User: The target is a Ribonucleases P/MRP subunit Pop8-like domain-containing protein from Agaricaceae, possibly just one domain, and the binder is a nanobody.

Target: MYHYLRLRMFPPNKEALAVRKSISNALLQASGLSAERIFIDMLAIAGSGEECVLRVRSEDAPMVSTALISWEDGGKFSLVKESPFLPSLLAEPFLSGN

Starting nanobody: QVQLQESGGGLVQAGGSLRLSCAASGRTFNIAYIGWFRKAPGKEREFVAAIDWSSGSIYYADSVKGRFAFSRDNAKNTVYLQMNSLKPEDTAVYYCVALELVPISLRFRLLIIYWGQGTQVTVSS

The two are predicted to dock like this:
Amino acid sequence: MYHYLRLRMFPPNKEALAVRKSISNALLQASGLSAERIFIDMLAIAGSGEECVLRVRSEDAPMVSTALISWEDGGKFSLVKESPFLPSLLAEPFLSGN
Amino acid sequence: QVQLQESGGGLVQAGGSLRLSCAASGRTFNIAYIGWFRKAPGKEREFVAAIDWSSGSIYYADSVKGRFAFSRDNAKNTVYLQMNSLKPEDTAVYYCVALELVPISLRFRLLIIYWGQGTQVTVSS
């Protein structure tokens, strides 16, 4: 089963590859080589770059969220909302432009 | 492409009922969720109710739980929202929404949101 994380990014970052790199680095810092086994889908980055949405396996959600909110090198993440049900966590930053 | 066709809006007095319908067509095999969002004047669009298409699990916003009932017809790719005990604060444009998760690579999926044109629901006091 999947779990969805809506994250705030400071400073804002619109570049998907840069955001993915920061996520990978945060996981590597927190879990070392185990980080390579953690499945993370990036689903969206808000047009402002202030937020993103990730999908992870339910069992990995606590570790991923902790790793990301503990990461401060090159940027900062904070958890806005999480849910096992994607539609319920979506708000205007991700609804615009469709 | 996914096309959404919705119907059933209108004017109703408080305490009344309406039933919204939304039919999805086109390339629907990657659709993960179908449901409803609403937009009231001066407010941001908000989630109302949706179904996880594969599991059949239905989820409601707290503000409508117990009053609205979601259902689907799998054969027609159609969902329904039965709205009972309507209140003036339920007045909004209701949008049918479908969420598609498109695999782009092994670790990247693109969320695509399809919107219907919206149907007005007006609840008078």
């Amino acid at each position: 089963m999947y779990h969805y994380l809506r994250l705030r990014m400071f400073p804002p970052n619109k570049e998907a590859l840069a955001v993915r790199k920061s996520i990978s680095n945060a996981l590597l810092q927190a879990s070392g080589l185990s980080a390579e086994r953690i499945f993370i889908d990036m689903l969206a980055i808000a047009g402002s770059g202030e937020e993103c949405v990730l999908r992870v396996r339910s069992e990995d959600a606590p570790m991923v969220s902790t790793a990301l909110i503990s990461w401060e090198d090159g940027g900062k993440f904070s958890l806005v909302k999480e849910s096992p049900f994607l539609p319920s966590l979506l708000a205007e930053p991700f609804l615009s432009g469709n | 492409q996914v096309q959404l066709q919705e119907s059933g809006g209108g004017l109703v007095q408080a305490g009344g009922s309406l039933r919204l319908s939304c039919a999805a067509s086109g390339r629907t095999f990657n659709i993960a969720y179908i449901g409803w969002f609403r937009k009231a004047p001066g407010k941001e669009r908000e989630f109302v109710a949706a179904i996880d298409w594969s599991s059949g699990s239905i989820y409601y916003a707290d503000s409508v739980k117990g009053r609205f009932a979601f259902s689907r017809d799998n054969a027609k790719n159609t969902v329904y929202l039965q709205m009972n005990s309507l209140k003036p604060e339920d007045t909004a444009v209701y949008y049918c929404v479908a969420l598609e998760l498109v695999p782009i690579s092994l670790r990247f999926r693109l969320l695509i949101i399809y919107w219907g044109q919206g149907t007005q629901v007006t609840v008078s006091s």

How does it sit?

Expert: With each chain numbered sequentially, the nanobody's CDR3 lies along the target strand holding Asp41 to Leu43. Its Tyr33, Phe47, Ala50, Tyr59 and Leu99 gather around the target stretch from Phe85 to Leu90. Framework Phe37 and Trp115 touch target Leu95, and Arg45 forms a salt bridge with target Glu92. All structures and binding changes here come from computer prediction, not measurement.

User: What does a candidate with the CDR3 swaps Arg107Lys and Arg109His do?

Expert: Arg107 contacts target Arg20 and the Glu36 backbone, while Arg109 pairs with target Asp41 but sits near the positive Arg55. The candidate is predicted to bind better and becomes the parent, the base for further swaps. Lys107 rests on target Phe39, and His109 hydrogen-bonds to both Asp41 and Arg55. Relieving charge repulsion may help, though this pair alone cannot assign credit.

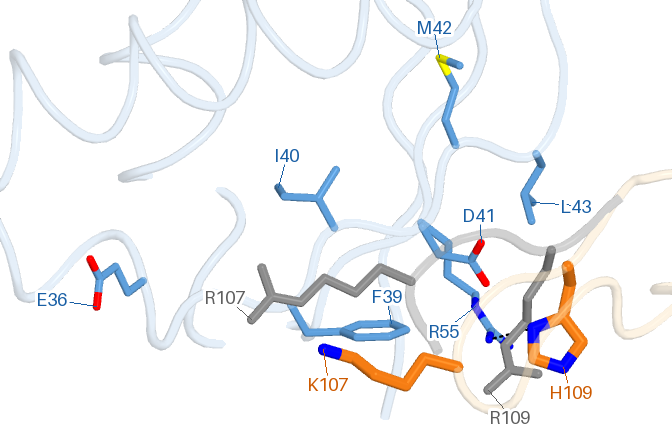
Arg107Lys and Arg109His near target Phe39, Asp41 and Arg55, with old side chains gray, new ones orange and target residues blue. Only one of the repeated predictions is pictured each time, with dashes for its possible hydrogen bonds; the text counts only contacts that most of the models share.

User: And His109Arg on its own?

Expert: This exchanges the histidine linking target Asp41 and Arg55 for the original residue. It is predicted to bind far worse. Arginine regains the Asp41 salt bridge but again puts positive charge beside Arg55. A mostly neutral histidine, able to donate and accept hydrogen bonds, probably suits this mixed-charge spot better.

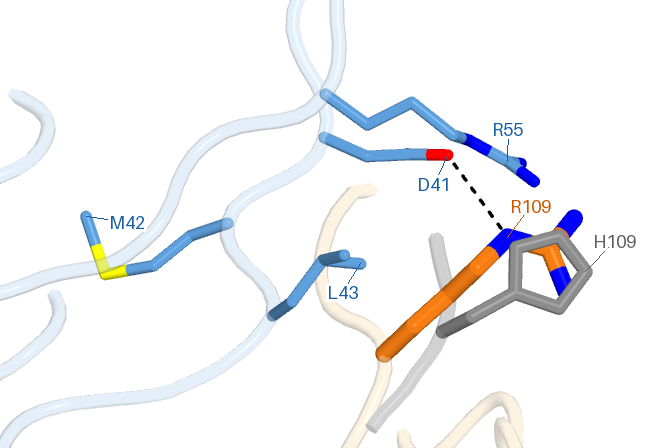
His109Arg beside target Asp41, Met42, Leu43 and Arg55.

User: What about Tyr59Arg in CDR2?

Expert: Tyr59 lies against target Phe85. With arginine, the candidate is predicted to bind better, making it the new parent. Arg59 touches the same ring, so the contacts don't explain the gain.

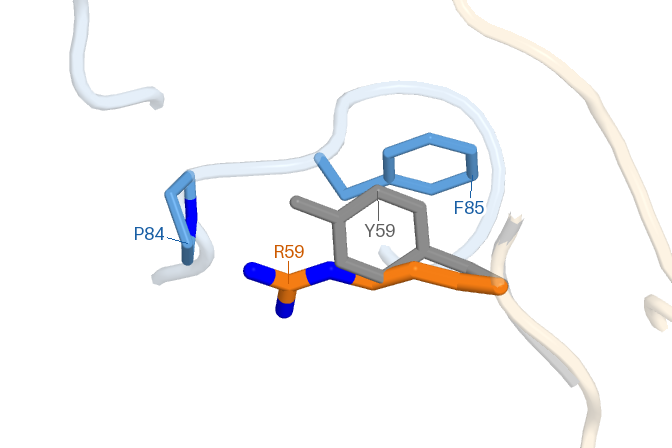
Tyr59Arg beside target Pro84 and Phe85.

User: Suppose Arg59Thr comes with Leu111Glu?

Expert: Arg59 rests on target Phe85. Leu111, in CDR3, pairs backbones with target Leu43 and nestles against Leu43 and Leu90. This candidate is predicted to bind far worse, and no reliable pose emerges. A charge among leucines is plausibly costly, but either swap could be responsible.

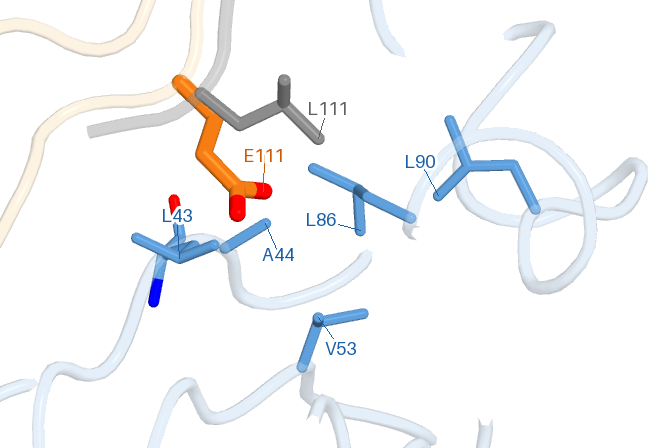
Leu111Glu laid onto the parent's pose, near target Leu43, Leu86 and Leu90.

User: How about Ile104Val with Leu111Tyr?

Expert: Ile104 only grazes target Arg20, while Leu111 sits against target Leu43 and Leu90. The pair is predicted to bind far worse. Val104 makes no consistent contact. Tyr111 reaches target Ala44 and the Phe94 backbone, but the backbone pairing with Leu43 disappears. The ring may push the loop out of place, though its effect isn't isolated.

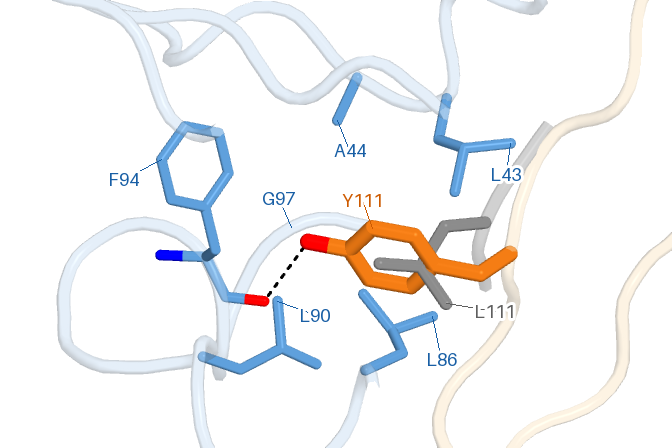
Leu111Tyr near target Leu43, Ala44, Leu90 and Phe94.

User: What happens with Tyr33Asp in CDR1?

Expert: Tyr33 hydrogen-bonds to target Tyr4 and covers Phe85, Leu86 and Pro87. The swap is predicted to bind worse. Asp33 keeps only Pro87, probably being too short and polar for this hydrophobic patch.

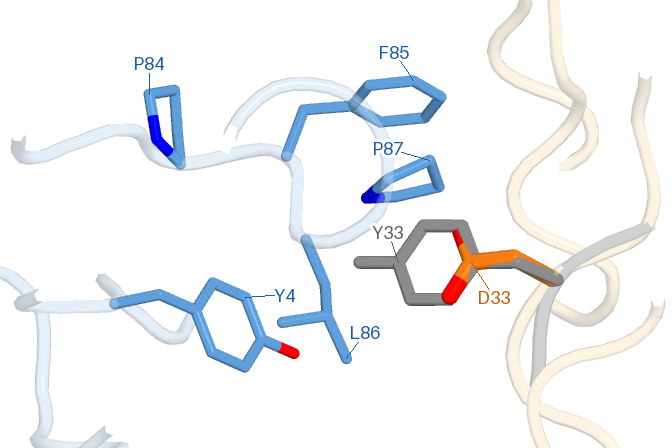
Tyr33Asp near target Tyr4, Phe85, Leu86 and Pro87.

User: And Ile51Tyr plus His109Lys?

Expert: Ile51 brushes target Phe85, and His109 links target Asp41 and Arg55. Together the swaps are predicted to bind far worse. Tyr51 remains peripheral, while Lys109 forms a salt bridge with Asp41 close to Arg55. The resemblance to Arg109 suggests repulsion again, although Tyr51 may contribute.

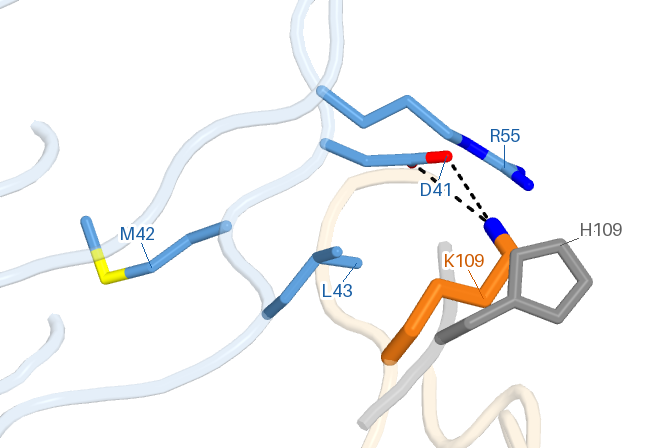
His109Lys beside target Asp41, Met42, Leu43 and Arg55.

User: What does Leu101Phe do in CDR3?

Expert: Leu101 touches target Leu43. The candidate is predicted to bind about as well as the parent, which stays. Phe101 additionally reaches target Tyr4, Arg55 and Leu86, so there seems to be room for a ring but no reward for it.

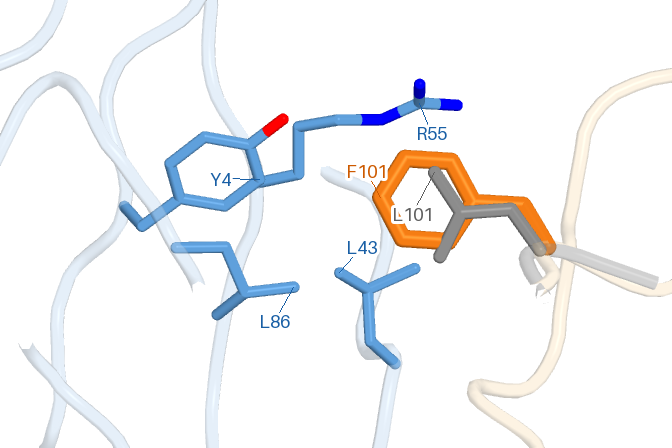
Leu101Phe among target Tyr4, Leu43, Arg55 and Leu86.

User: And Tyr33Phe?

Expert: This removes the hydroxyl that bonds to target Tyr4. Predicted binding is essentially unchanged, and the parent keeps tyrosine. Phe33 still covers target Phe85, Leu86 and Pro87, suggesting that the ring matters more than the hydrogen bond.

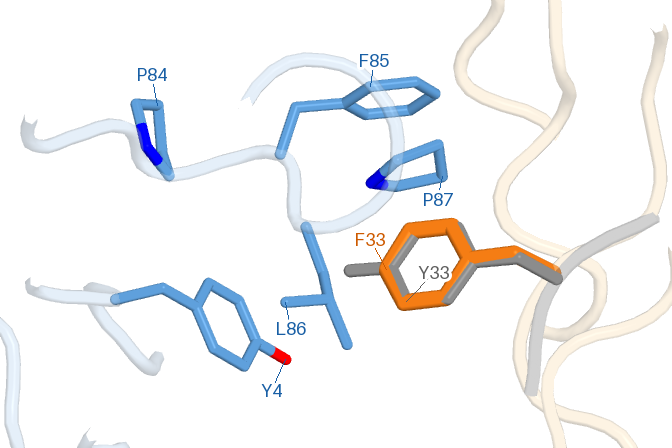
Tyr33Phe near target Tyr4, Phe85, Leu86 and Pro87.

User: How does Tyr33Gly with Arg59Thr fare?

Expert: Both old residues touch target Phe85, and Tyr33 also meets Tyr4, Leu86 and Pro87. The combination is predicted to bind far worse, with no dependable pose. Glycine would leave the patch uncovered, but Thr59 may share the blame.

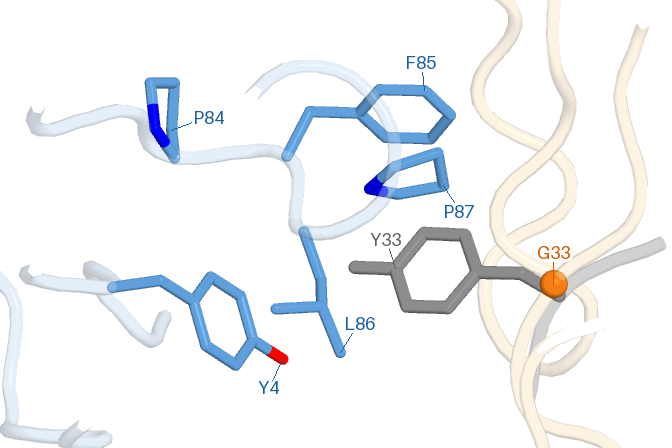
Tyr33Gly near target Tyr4, Phe85, Leu86 and Pro87.

User: What about Tyr33Lys with Ile104Asn?

Expert: Tyr33 covers the patch around target Pro87, and Ile104 skims target Arg20. This candidate is predicted to bind far worse, and its placement is uncertain. Trading the ring for a flexible, charged chain is a likely cause, though Asn104 cannot be ruled out.

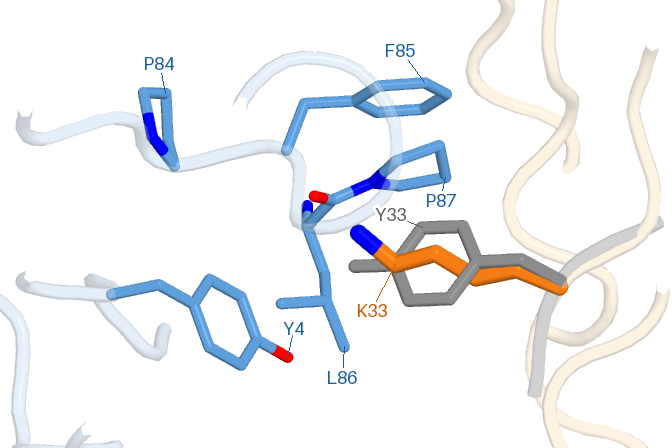
Tyr33Lys laid onto the parent's pose, near target Tyr4, Phe85, Leu86 and Pro87.

User: And Phe108Gln in CDR3?

Expert: Phe108 leans on target Asp41. The glutamine version is predicted to bind better and takes over as parent. Gln108 hydrogen-bonds to the backbone of target Ile40 and Met42. Its amide probably satisfies exposed backbone groups in a way a phenyl ring cannot.

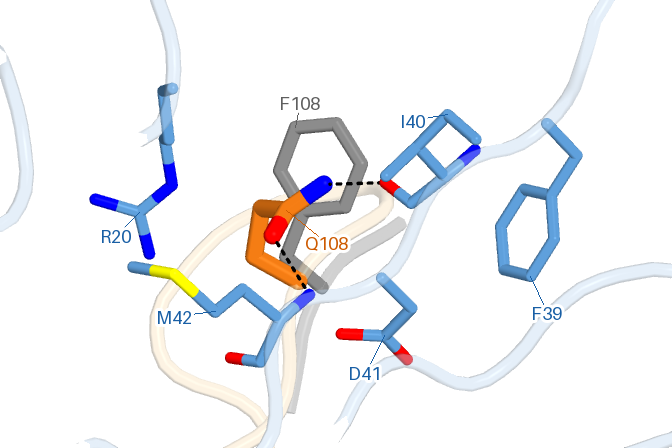
Phe108Gln beside target Ile40, Asp41 and Met42.

User: What do Leu99Phe and Gln108Arg do together?

Expert: Leu99 touches target Leu86, Pro87 and Leu90, and Gln108 bonds to the target backbone at Ile40 and Met42. The candidate is predicted to bind worse. Phe99 loses Leu86, while Arg108 gives up those bonds and lies against the like-charged target Arg20. Either change could account for the decline.

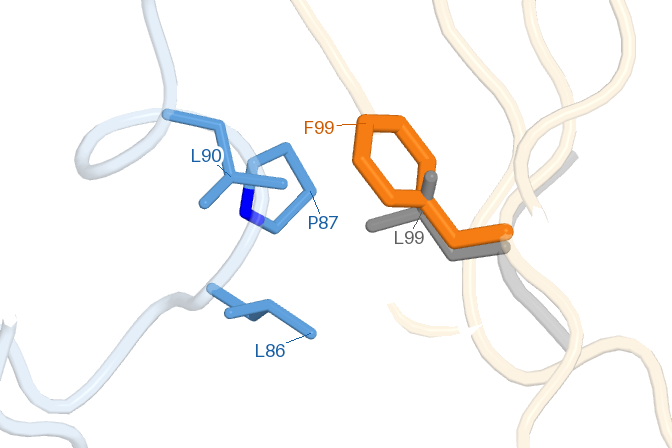
Leu99Phe near target Leu86, Pro87 and Leu90.

User: How about Arg59Gln?

Expert: Arg59 lies on target Phe85. Glutamine is predicted to bind much the same, so arginine stays. Gln59 keeps that contact, which suggests positive charge is not essential here.

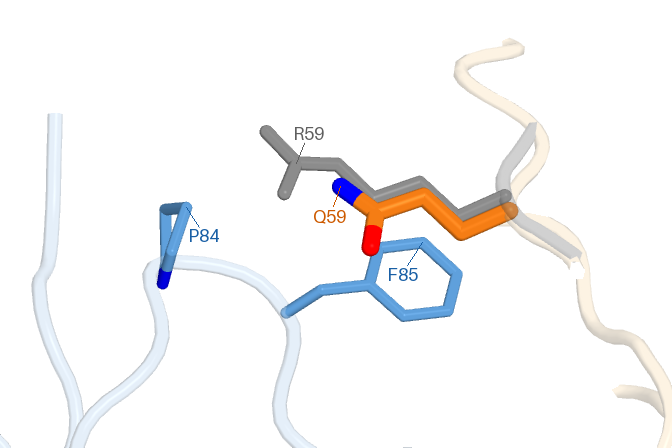
Arg59Gln beside target Pro84 and Phe85.

User: And Ala50Met with Leu111Val?

Expert: Ala50, in CDR2, touches target Phe85 and Pro87, while Leu111 spans target Leu43 and Leu90. These swaps are predicted to bind far worse. Met50 keeps the same partners, and Val111 retains the backbone pairing but misses Leu90. Crowding at 50 and shorter reach at 111 are both plausible causes.

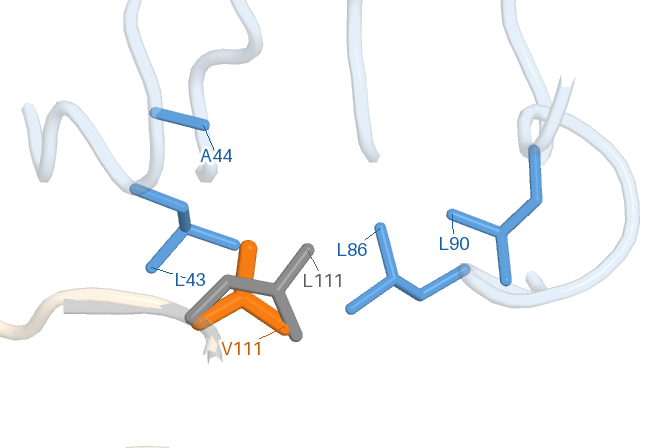
Leu111Val near target Leu43, Leu86 and Leu90.

User: What about Leu111Thr alone?

Expert: Leu111 provides backbone pairing with target Leu43 and hydrophobic contact with Leu43 and Leu90. With threonine, the candidate is predicted to bind far worse. Thr111 hydrogen-bonds to the Leu43 backbone but loses the pairing and both hydrophobic contacts, and the nanobody's Gln108 loses its bonds too. Leucine therefore seems to anchor this part of CDR3.

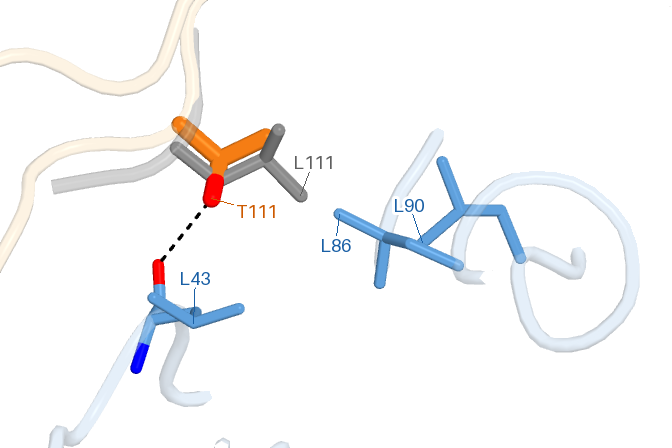
Leu111Thr near target Leu43, Leu86 and Leu90.

User: And Ile113Asn in CDR3?

Expert: Ile113 makes only glancing contact with target Leu90, Phe94 and Leu95. Predicted binding stays about level, so the swap is not kept. Asn113 hydrogen-bonds to target Ser96 and the Phe94 backbone, perhaps merely replacing bonds to water.

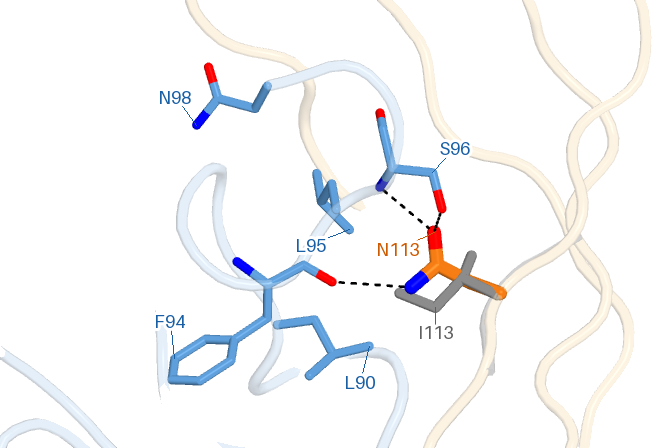
Ile113Asn near target Phe94, Leu95 and Ser96.

User: Which design comes out best overall?

Expert: The one carrying Tyr59Arg, Arg107Lys, Phe108Gln and Arg109His. It is predicted to bind far better than the start, with a confidently modelled interface.

Final nanobody: QVQLQESGGGLVQAGGSLRLSCAASGRTFNIAYIGWFRKAPGKEREFVAAIDWSSGSIRYADSVKGRFAFSRDNAKNTVYLQMNSLKPEDTAVYYCVALELVPISLKQHLLIIYWGQGTQVTVSS

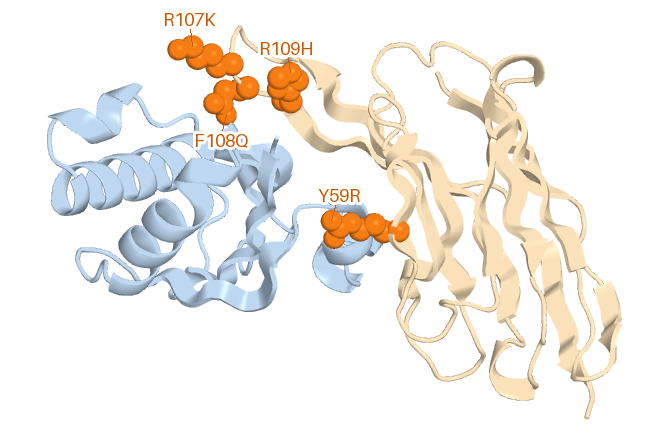
The final complex, with the target pale blue, the nanobody pale orange and side chains that differ from the start as orange spheres.

User: So what does this target want from a binder?

Expert: The predictions favor polar partners along the target's Ile40 to Met42 stretch: glutamine at nanobody position 108 for the exposed backbone, and histidine at 109 to link target Asp41 and Arg55. Positive side chains at 109 are best avoided, and arginine at 108, near target Arg20, is also suspect.

On the hydrophobic surface, they favor leucine at nanobody position 111, against target Leu43 and Leu90. Every candidate replacing it is predicted to bind far worse, although only threonine appears alone. Nanobody position 33 prefers an aromatic ring over target Phe85 to Pro87 to a small or charged residue. At 59, arginine and glutamine both serve, while threonine appears only in pairs that fare badly.

Nanobody Ala50 and Leu99 are prudent to keep, though neither is varied alone, and the framework contacts with target Glu92 and Leu95 remain untested. Extra contacts from positions 101 and 113 bring no predicted gain, so matching the local chemistry appears to matter more than touching more of the target.